# Designing a nanobody against an APT family kinase

The target is an aminoglycoside phosphotransferase (APT) family kinase protein from Actinomycetes.

Target sequence: MAELVRELHDLTAASALAGSREVVCHNDLASRNTVYRDSGDGSYLPVAFIDWDLAGPGSRIHDVAYLCWQFVIGDPDRPDPITAGKQLRLICDAYGLSERTDLLPAIMACQDRNWRQIEASANAGDEVSQRLRDLGAVRTGQATYQWTATHQHEIERVLG

Starting nanobody, numbered sequentially rather than by an antibody scheme: QVQLQESGGGLVQPGGSLRLSCAASGDDVLFPIMGWYRQSPGKQRELVATITFNGFEKHVYSVKGRFTISRENAKNAWYLQMNSLKPEDTGVYYCHAVDFRRERSWGQGTQVTVSS

Folding the sequences together gives this model.
Amino acid sequence: MAELVRELHDLTAASALAGSREVVCHNDLASRNTVYRDSGDGSYLPVAFIDWDLAGPGSRIHDVAYLCWQFVIGDPDRPDPITAGKQLRLICDAYGLSERTDLLPAIMACQDRNWRQIEASANAGDEVSQRLRDLGAVRTGQATYQWTATHQHEIERVLG
Amino acid sequence: QVQLQESGGGLVQPGGSLRLSCAASGDDVLFPIMGWYRQSPGKQRELVATITFNGFEKHVYSVKGRFTISRENAKNAWYLQMNSLKPEDTGVYYCHAVDFRRERSWGQGTQVTVSS
């Protein structure tokens, strides 16, 4: 998955689609937006991404942070900070991200933007967002943000 | 190195049930997709079901409604609940995982036998 994101970023780098930015970011990298294909050897592998509706010019680290949020830190069953740092390193190594200083800030920006967007949409009358808020999505997002901020240095020591 | 270990296979009568388990070794392993494959005698290995880290499931048509895949991310484990078993479900069942580099890991297999 992360290796596929790197290939797509490299294809868009310095293209007209990236404009003055580093690459084209997908901005919605989740398992539901991934196409999987059964190969001839009987295995099931990710081969493409879909739902590029949010795609636009951006930095490589924004999509990497989105993956890290979705697959490591955003889950309520998230690991302890040392294990989280090792798992972030696995994603960064698979992508080939060498500059990691801004990764945790970028993850926290994803967390903050997400719960604020849910709250704003619910306040504007969106029924799906109101249901998400009623199920605790805003409170969970805020708690996950606070956890990440509290453990940032411990995670960063393991991340590298 | 990642190692996958299946358990829960055995002999069962038609209409019976079994629950397969797969455990991945290591606390820092992370798989965006996990699954179960099976190999019947004289046939190629085939996909049975997959589940993503976020819980999105796919099942092949022949087992839809009878088998359920599930996961416990905190334990690095995933499961196959097999109900209403038929003789054609007989085979070796393998757990399978794909990492963020698209590298695949396979278990050793567990035998499931459905016999009258």

Every structure and every effect on binding described here is a computed prediction, not a measurement.

## 1. T50L/R104F

Problem: The starting nanobody is our template, the design that receives mutations. It has no reliable pose on the target, so the contacts of its T50 (CDR2) and R104 (CDR3) are unknown. Is the more hydrophobic T50L/R104F design predicted to bind more tightly or more loosely?

Solution: More loosely, by prediction, so the template stays. No dependable pose emerges, and this design alone cannot tell us which mutation is responsible.

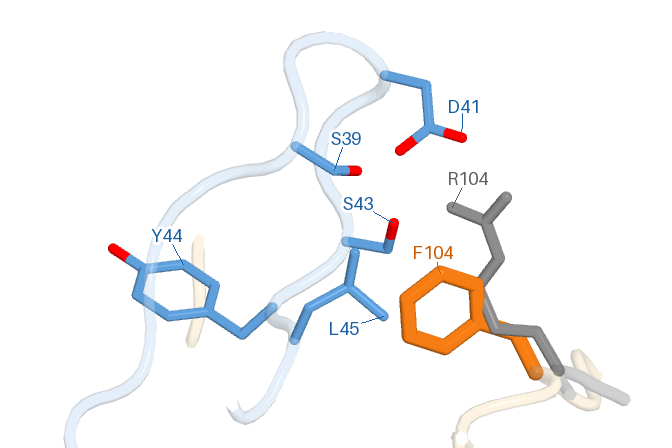
R104F with target S39, D41, S43, Y44 and L45; in close-ups the old side chain is gray, the new one orange and target residues blue. Dashes in these pictures mark polar contacts in a single prediction; the description keeps to bonds found in a majority of the models.

## 2. F100N/R102F

Problem: F100N/R102F makes one CDR3 position polar and another aromatic. Neither original residue has known contacts. Evaluate the expected binding against the template.

Solution: The design probably underperforms the template and is dropped. Its placement is also uncertain, so contacts cannot explain the loss.

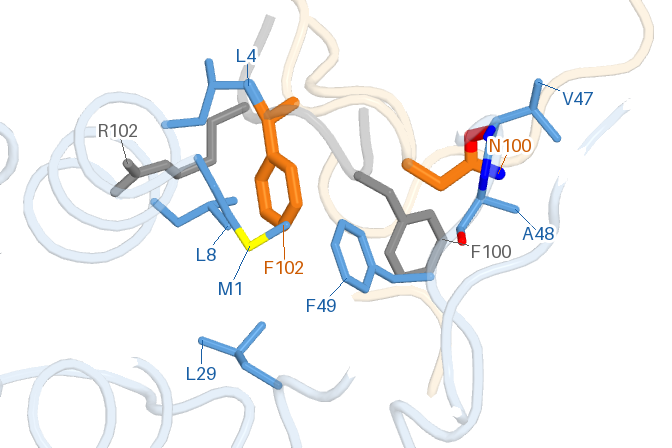
F100N/R102F, with the old binder laid onto the new pose, near target M1, L4, L8 and F49.

## 3. V29R/N54L

Problem: V29R adds a positive charge to CDR1, and N54L replaces a CDR2 amide with a hydrocarbon. What the old residues touch is unresolved. Following V29R/N54L, how does modelled binding compare with the template's?

Solution: It is predicted to be worse, and neither mutation is kept. Without a trustworthy pose, the cause remains open.

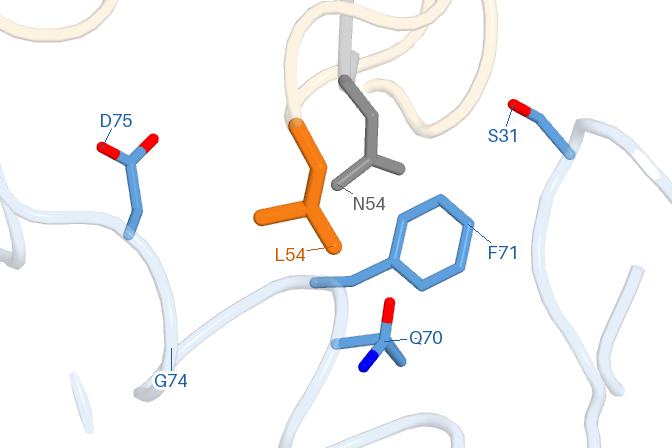
N54L with target S31, Q70, F71, G74 and D75.

## 4. T50L

Problem: T50L alone trades a small hydroxyl-bearing CDR2 residue, whose partners are unknown, for a larger nonpolar one. If it were made, would you expect a stronger or weaker binder?

Solution: Neither. Predicted binding is comparable, the pose remains unsettled and the template stands. This suggests that the loss in design 1 comes from R104F, alone or in combination with T50L.

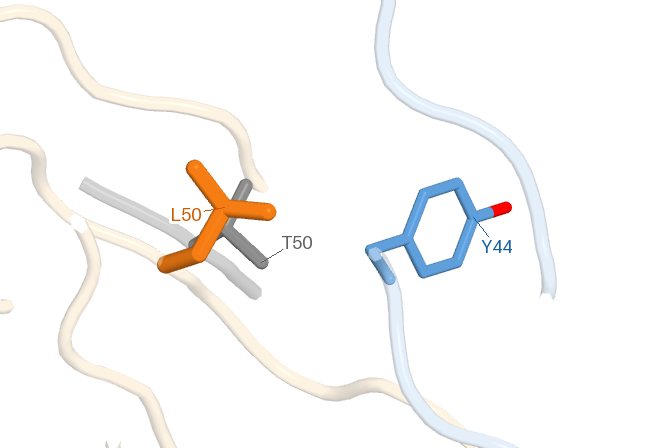
T50L with target Y44.

## 5. F100D/R102E

Problem: F100D/R102E puts two acids into CDR3, replacing a ring and a positive charge with no established contacts. A colleague expects poorer binding than the template's. Is that true?

Solution: Yes, the prediction agrees with your colleague, and the pair is discarded. Negative charge may suit this loop poorly, or the old side chains may be missed, but there is no firm pose to settle the matter.

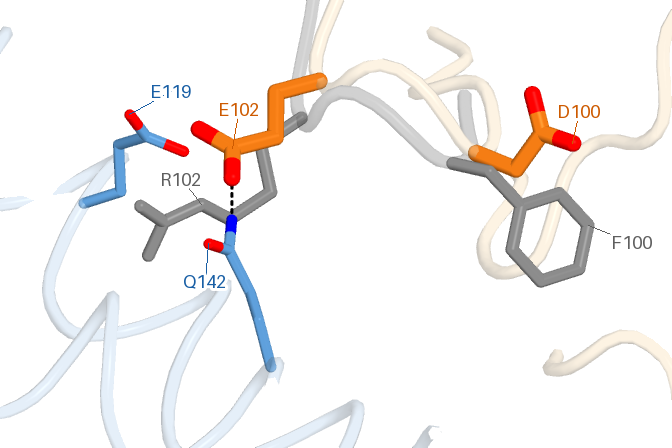
F100D/R102E, with the old binder laid onto the new pose, near target E119 and Q142.

## 6. R104K

Problem: R104K keeps a positive charge in CDR3 but carries it on a smaller group. The arginine's contacts are undetermined. Does the design show enhanced predicted affinity?

Solution: No, the computed affinity is comparable, so the template keeps R104. This design does adopt a credible pose, in which K104 forms a salt bridge with target D41, hydrogen bonds to target S39 and S43, and rests against target D41, S43 and L45. Such polar, acidic surroundings could explain why lysine is tolerated while the design containing R104F fares worse.

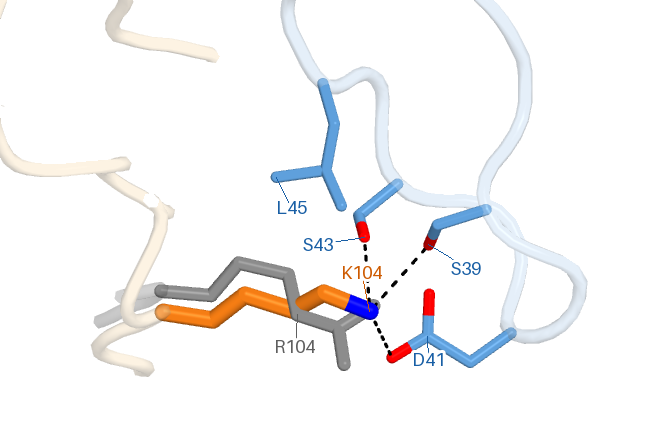
R104K with target S39, D41, S43 and L45.

## 7. D99I

Problem: D99I replaces a CDR3 acid, which has no known target partner, with a branched hydrophobic residue. Relative to the template, is the modelled binding tighter or looser?

Solution: It is predicted to be looser, so D99 remains. The binder cannot be placed reliably, leaving the result unexplained by contacts.

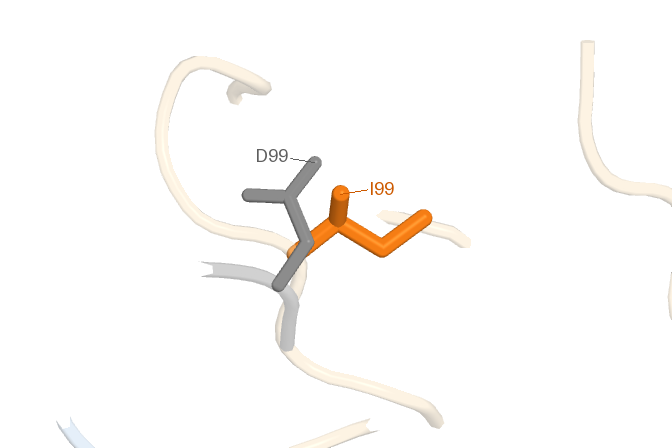
D99I, with the old binder laid onto the new pose and no target residue close enough to draw.

## 8. D27Q/R104H

Problem: D27Q removes a negative charge from CDR1, while R104H puts a shorter, mostly neutral residue in CDR3. The template offers no dependable contacts for either site. Evaluate the effect on predicted binding.

Solution: The design probably underperforms and is set aside, still without a clear pose. A preference for positive charge at binder position 104 would fit the lysine, phenylalanine and histidine designs, although D27Q may contribute here.

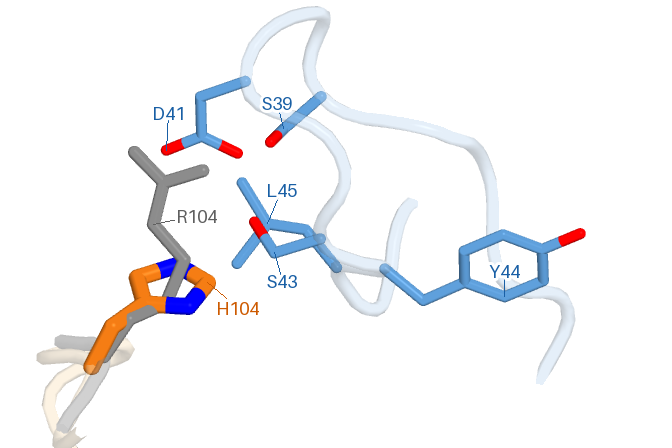
R104H with target S39, D41, S43, Y44 and L45.

## 9. N54Q

Problem: N54Q lengthens a CDR2 side chain by one methylene and preserves its amide. The asparagine's partners are unknown. Following this mutation, how does predicted binding compare with the template's?

Solution: It is predicted to be far better, and this design becomes the template. The binder now has a well-defined pose, with Q54 hydrogen bonding to target S31 and lying against target F71. The extra length plausibly lets the amide reach the serine while the side chain meets the ring. Leucine, tried in design 3, has no such hydrogen-bonding group.

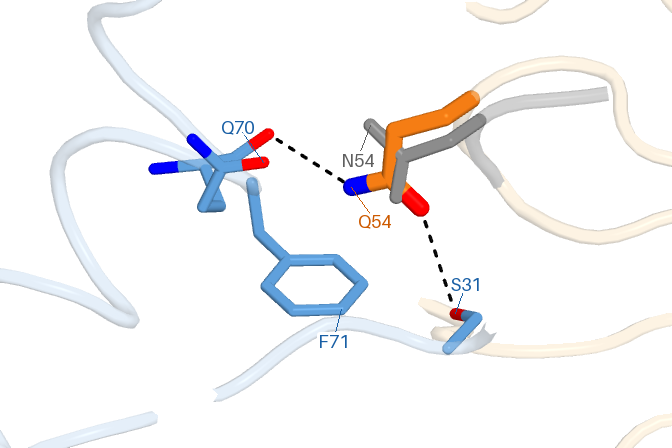
N54Q with target S31, Q70 and F71.

## 10. L30A/F53M

Problem: In the new template, L30 in CDR1 sits against target Q87 and I91, and F53 in CDR2 meets target F71. If L30A/F53M were made, would you expect a stronger or weaker binder?

Solution: Much weaker in the prediction, so both mutations are dropped. The pose becomes uncertain again. Alanine probably cannot span the space that leucine fills, and methionine gives up a contact between aromatic rings. Either loss could be responsible.

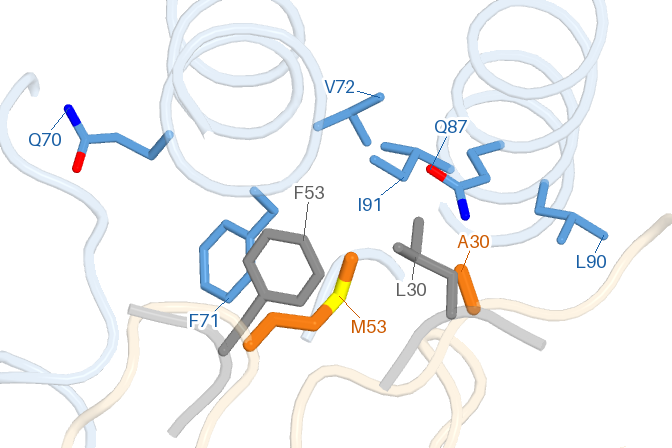
L30A/F53M with target Q70, F71, V72, Q87, L90 and I91.

## 11. Q54L/V98I

Problem: Binder Q54 engages target S31 and F71, while V98 in CDR3 touches target L45. Your colleague thinks Q54L/V98I will be predicted to bind more poorly than the template. Do you agree?

Solution: You should, as computed binding is far poorer and the template stays. No reliable pose survives. Leucine cannot make the side-chain hydrogen bond to target S31, a likely cause given design 9, but the larger I98 might also crowd target L45.

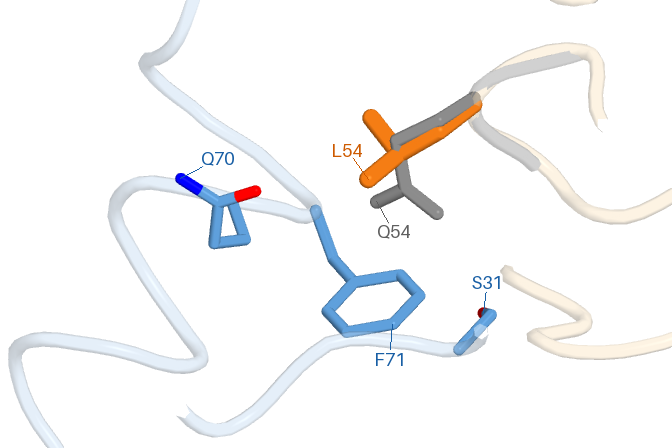
Q54L, with the variant laid onto the earlier design's pose, near target S31, Q70 and F71.

## 12. V29I

Problem: V29 in CDR1 only grazes target Q87 and L90. V29I adds one carbon to it. Does this enhance predicted affinity over the template?

Solution: No, predicted affinity is comparable, and valine is retained. I29 hydrogen bonds to target Q87 through its backbone, which does not require an isoleucine side chain. The added carbon appears to find little useful surface.

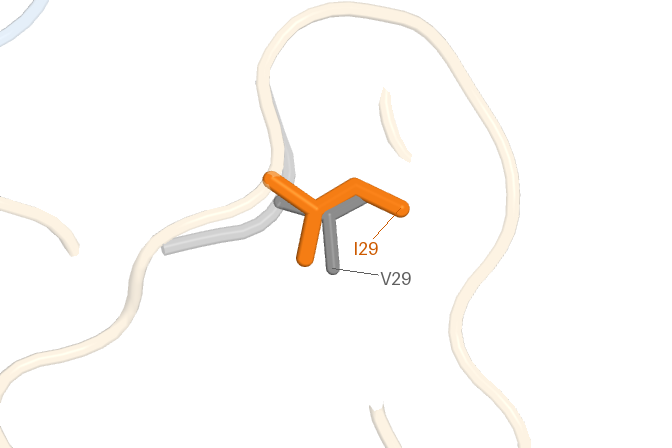
V29I, with no target residue close enough to draw.

## 13. T50Y

Problem: T50 in CDR2 rests on target Y44. T50Y puts a large aromatic side chain in that spot. Is the design predicted to be a tighter or looser binder than the template?

Solution: Looser, according to the prediction, so T50 stays. Y50 still meets target Y44, and binder T52 gains a contact with target Y36. However, binder I33 loses touch with target Y44, as does binder W106 with target G42. Leucine is tolerated here in design 4, on the earlier template, so the likely trouble is tyrosine's greater bulk disturbing the surrounding fit.

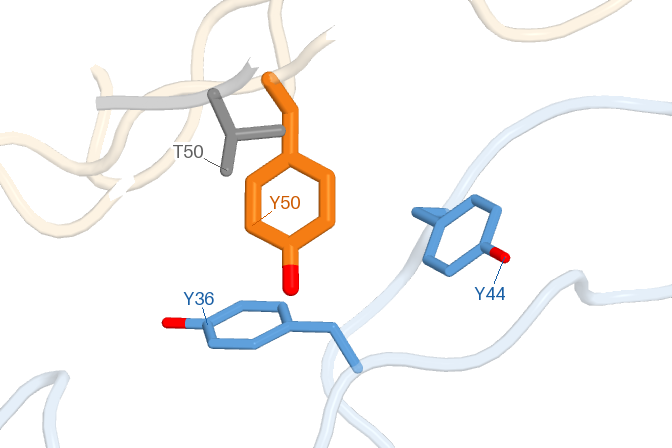
T50Y with target Y36 and Y44.

## 14. G35N/F100N

Problem: G35 in CDR1 makes no consistent target contact. F100 in CDR3 nestles among target M1, A2, F71 and I91, and its backbone hydrogen bonds to the backbone of target M1, A2 and E3. Evaluate how G35N/F100N affects predicted binding.

Solution: The design probably underperforms by a wide margin and is not kept. It also loses its defined pose. A small polar asparagine is likely a poor substitute for a ring in this hydrophobic site, consistent with designs 2 and 5. None of these isolates F100, though, and adding a side chain at G35 could disturb the nanobody itself.

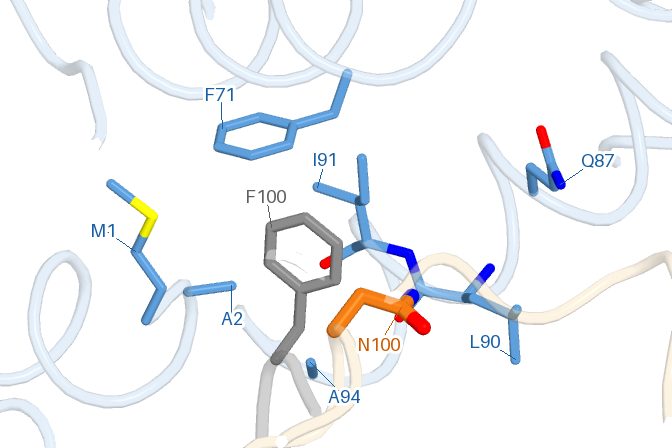
F100N, with the variant laid onto the earlier design's pose, near target M1, A2, F71 and I91.

## 15. P32G/F53L

Problem: P32 in CDR1 lies against target M1 and F71, and F53 in CDR2 touches the same target F71. Following P32G/F53L, how does modelled binding compare with the template's?

Solution: It is predicted to be far worse, leaving the template unchanged. No convincing pose is found. Both mutations probably reduce the cover over target F71, and exchanging rigid proline for glycine may also loosen CDR1. Their separate effects are unknown.

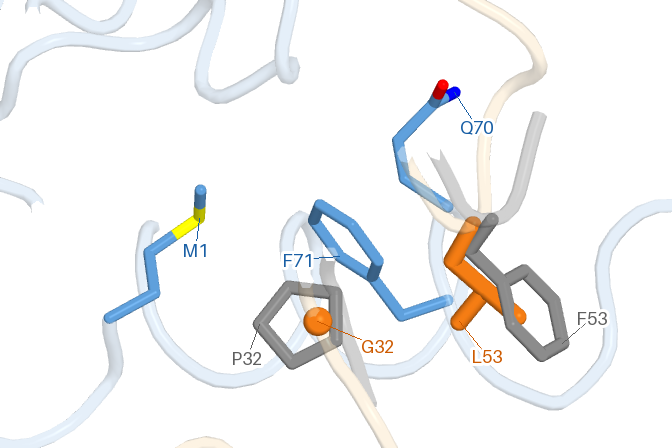
P32G/F53L with target M1, Q70 and F71.

## 16. T52N/R102G

Problem: T52 in CDR2 touches target S31. R102 in CDR3 lies along target E3 and P46 and forms salt bridges with target E3 and E7. If T52N/R102G were made, would you predict a stronger or weaker binder?

Solution: Far weaker, as computed, and the pair is rejected. The binder's position is no longer clear. Glycine cannot pair with the target's glutamates, which plausibly explains much of the loss, although T52N may share the blame.

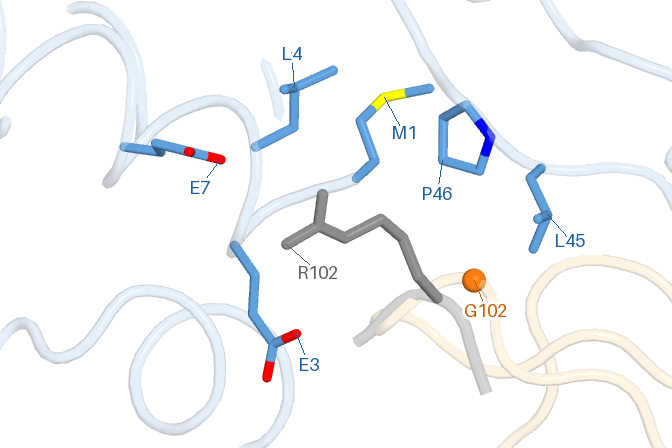
R102G with target M1, E3, L4, E7, L45 and P46.

## 17. I33F/G35T

Problem: In CDR1, I33 contacts target Y36 and Y44, while G35 has no stable partner on the target. I33F/G35T enlarges both. Your colleague expects poorer binding than the template's. What is your opinion?

Solution: The prediction supports your colleague, with far poorer binding, so the template stands. This design has no secure pose. A rigid phenyl ring may fit badly beside the target's tyrosines, or threonine may strain a site suited to glycine.

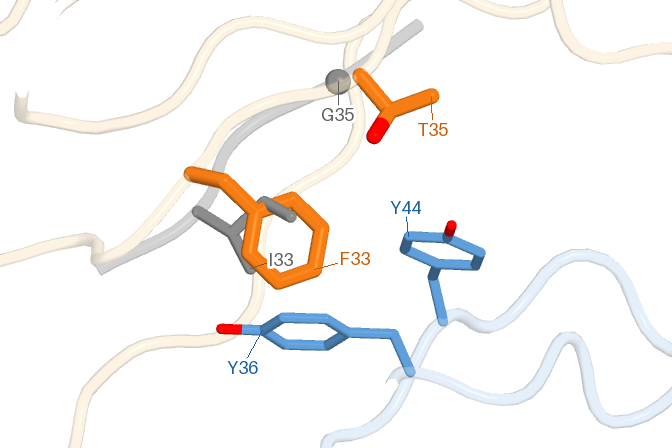
I33F/G35T with target Y36 and Y44.

## 18. I33M/F56E

Problem: I33M puts a flexible, unbranched chain where binder I33 meets target Y36 and Y44. F56E puts an acid in place of a CDR2 ring that makes no lasting target contact. Does I33M/F56E show enhanced predicted affinity over the template?

Solution: Yes, predicted affinity is greatly enhanced, and this design becomes the template. M33 keeps the contact with target Y36 but not Y44. E56 lies against target R32 and hydrogen bonds to its backbone. Glutamate may turn an idle position into a useful one beside a basic residue, and methionine may adapt more easily to the tyrosine's surface. Neither mutation is tested alone, so the credit belongs to the pair.

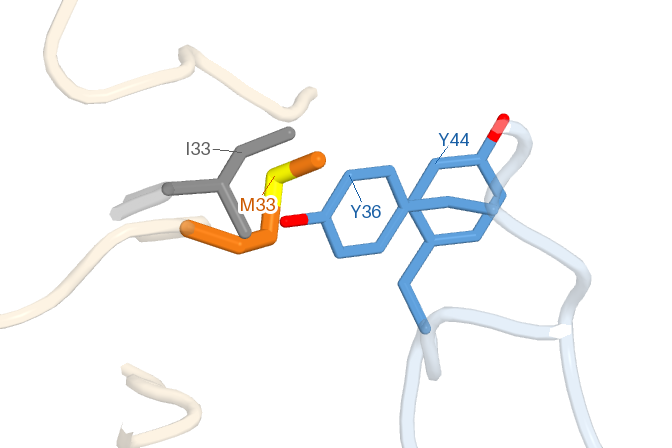
I33M with target Y36 and Y44.

## What this target wants from a binder

The best design overall is design 18, which carries I33M/N54Q/F56E. It is predicted to bind far better than the starting nanobody, and its interface is modelled with confidence.

Final sequence: QVQLQESGGGLVQPGGSLRLSCAASGDDVLFPMMGWYRQSPGKQRELVATITFQGEEKHVYSVKGRFTISRENAKNAWYLQMNSLKPEDTGVYYCHAVDFRRERSWGQGTQVTVSS

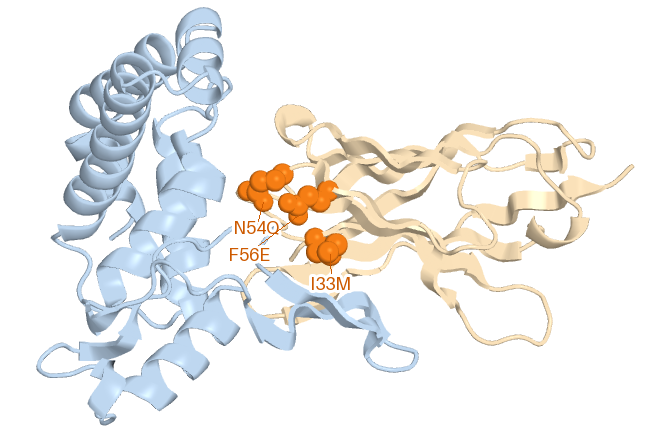
The whole final complex, with the target pale blue, the binder pale orange and side chains that differ from the start as orange spheres.

The predictions favor polar CDR2 side chains that reach target S31 and R32. The clearest evidence is for glutamine at binder position 54, the only mutation to give a large gain by itself. In the final design it hydrogen bonds to both the side chain and the backbone of target S31. Glutamate at 56 is favored together with methionine at 33.

They also favor hydrophobic cover for target M1, F71 and I91, supplied between them by binder L30, P32, F53 and F100, and a positive residue at binder position 102 to meet target E3 and E7. These preferences are inferred from contacts and paired mutations, so each residue's share is uncertain.

Along target S43, Y44 and L45, the interface rests on binder T50, H96, V98 and R104, helped by framework residues Y37 and L47. On the starting template, leucine is tolerated at 50 and lysine at 104, neither with a predicted gain.

The predictions argue against tyrosine at binder position 50 and isoleucine at 99. With less certainty about the individual mutations, they also disfavor replacing G35, shrinking the hydrophobic contact residues, removing the amide at 54, and giving up the positive charge at 102 or 104.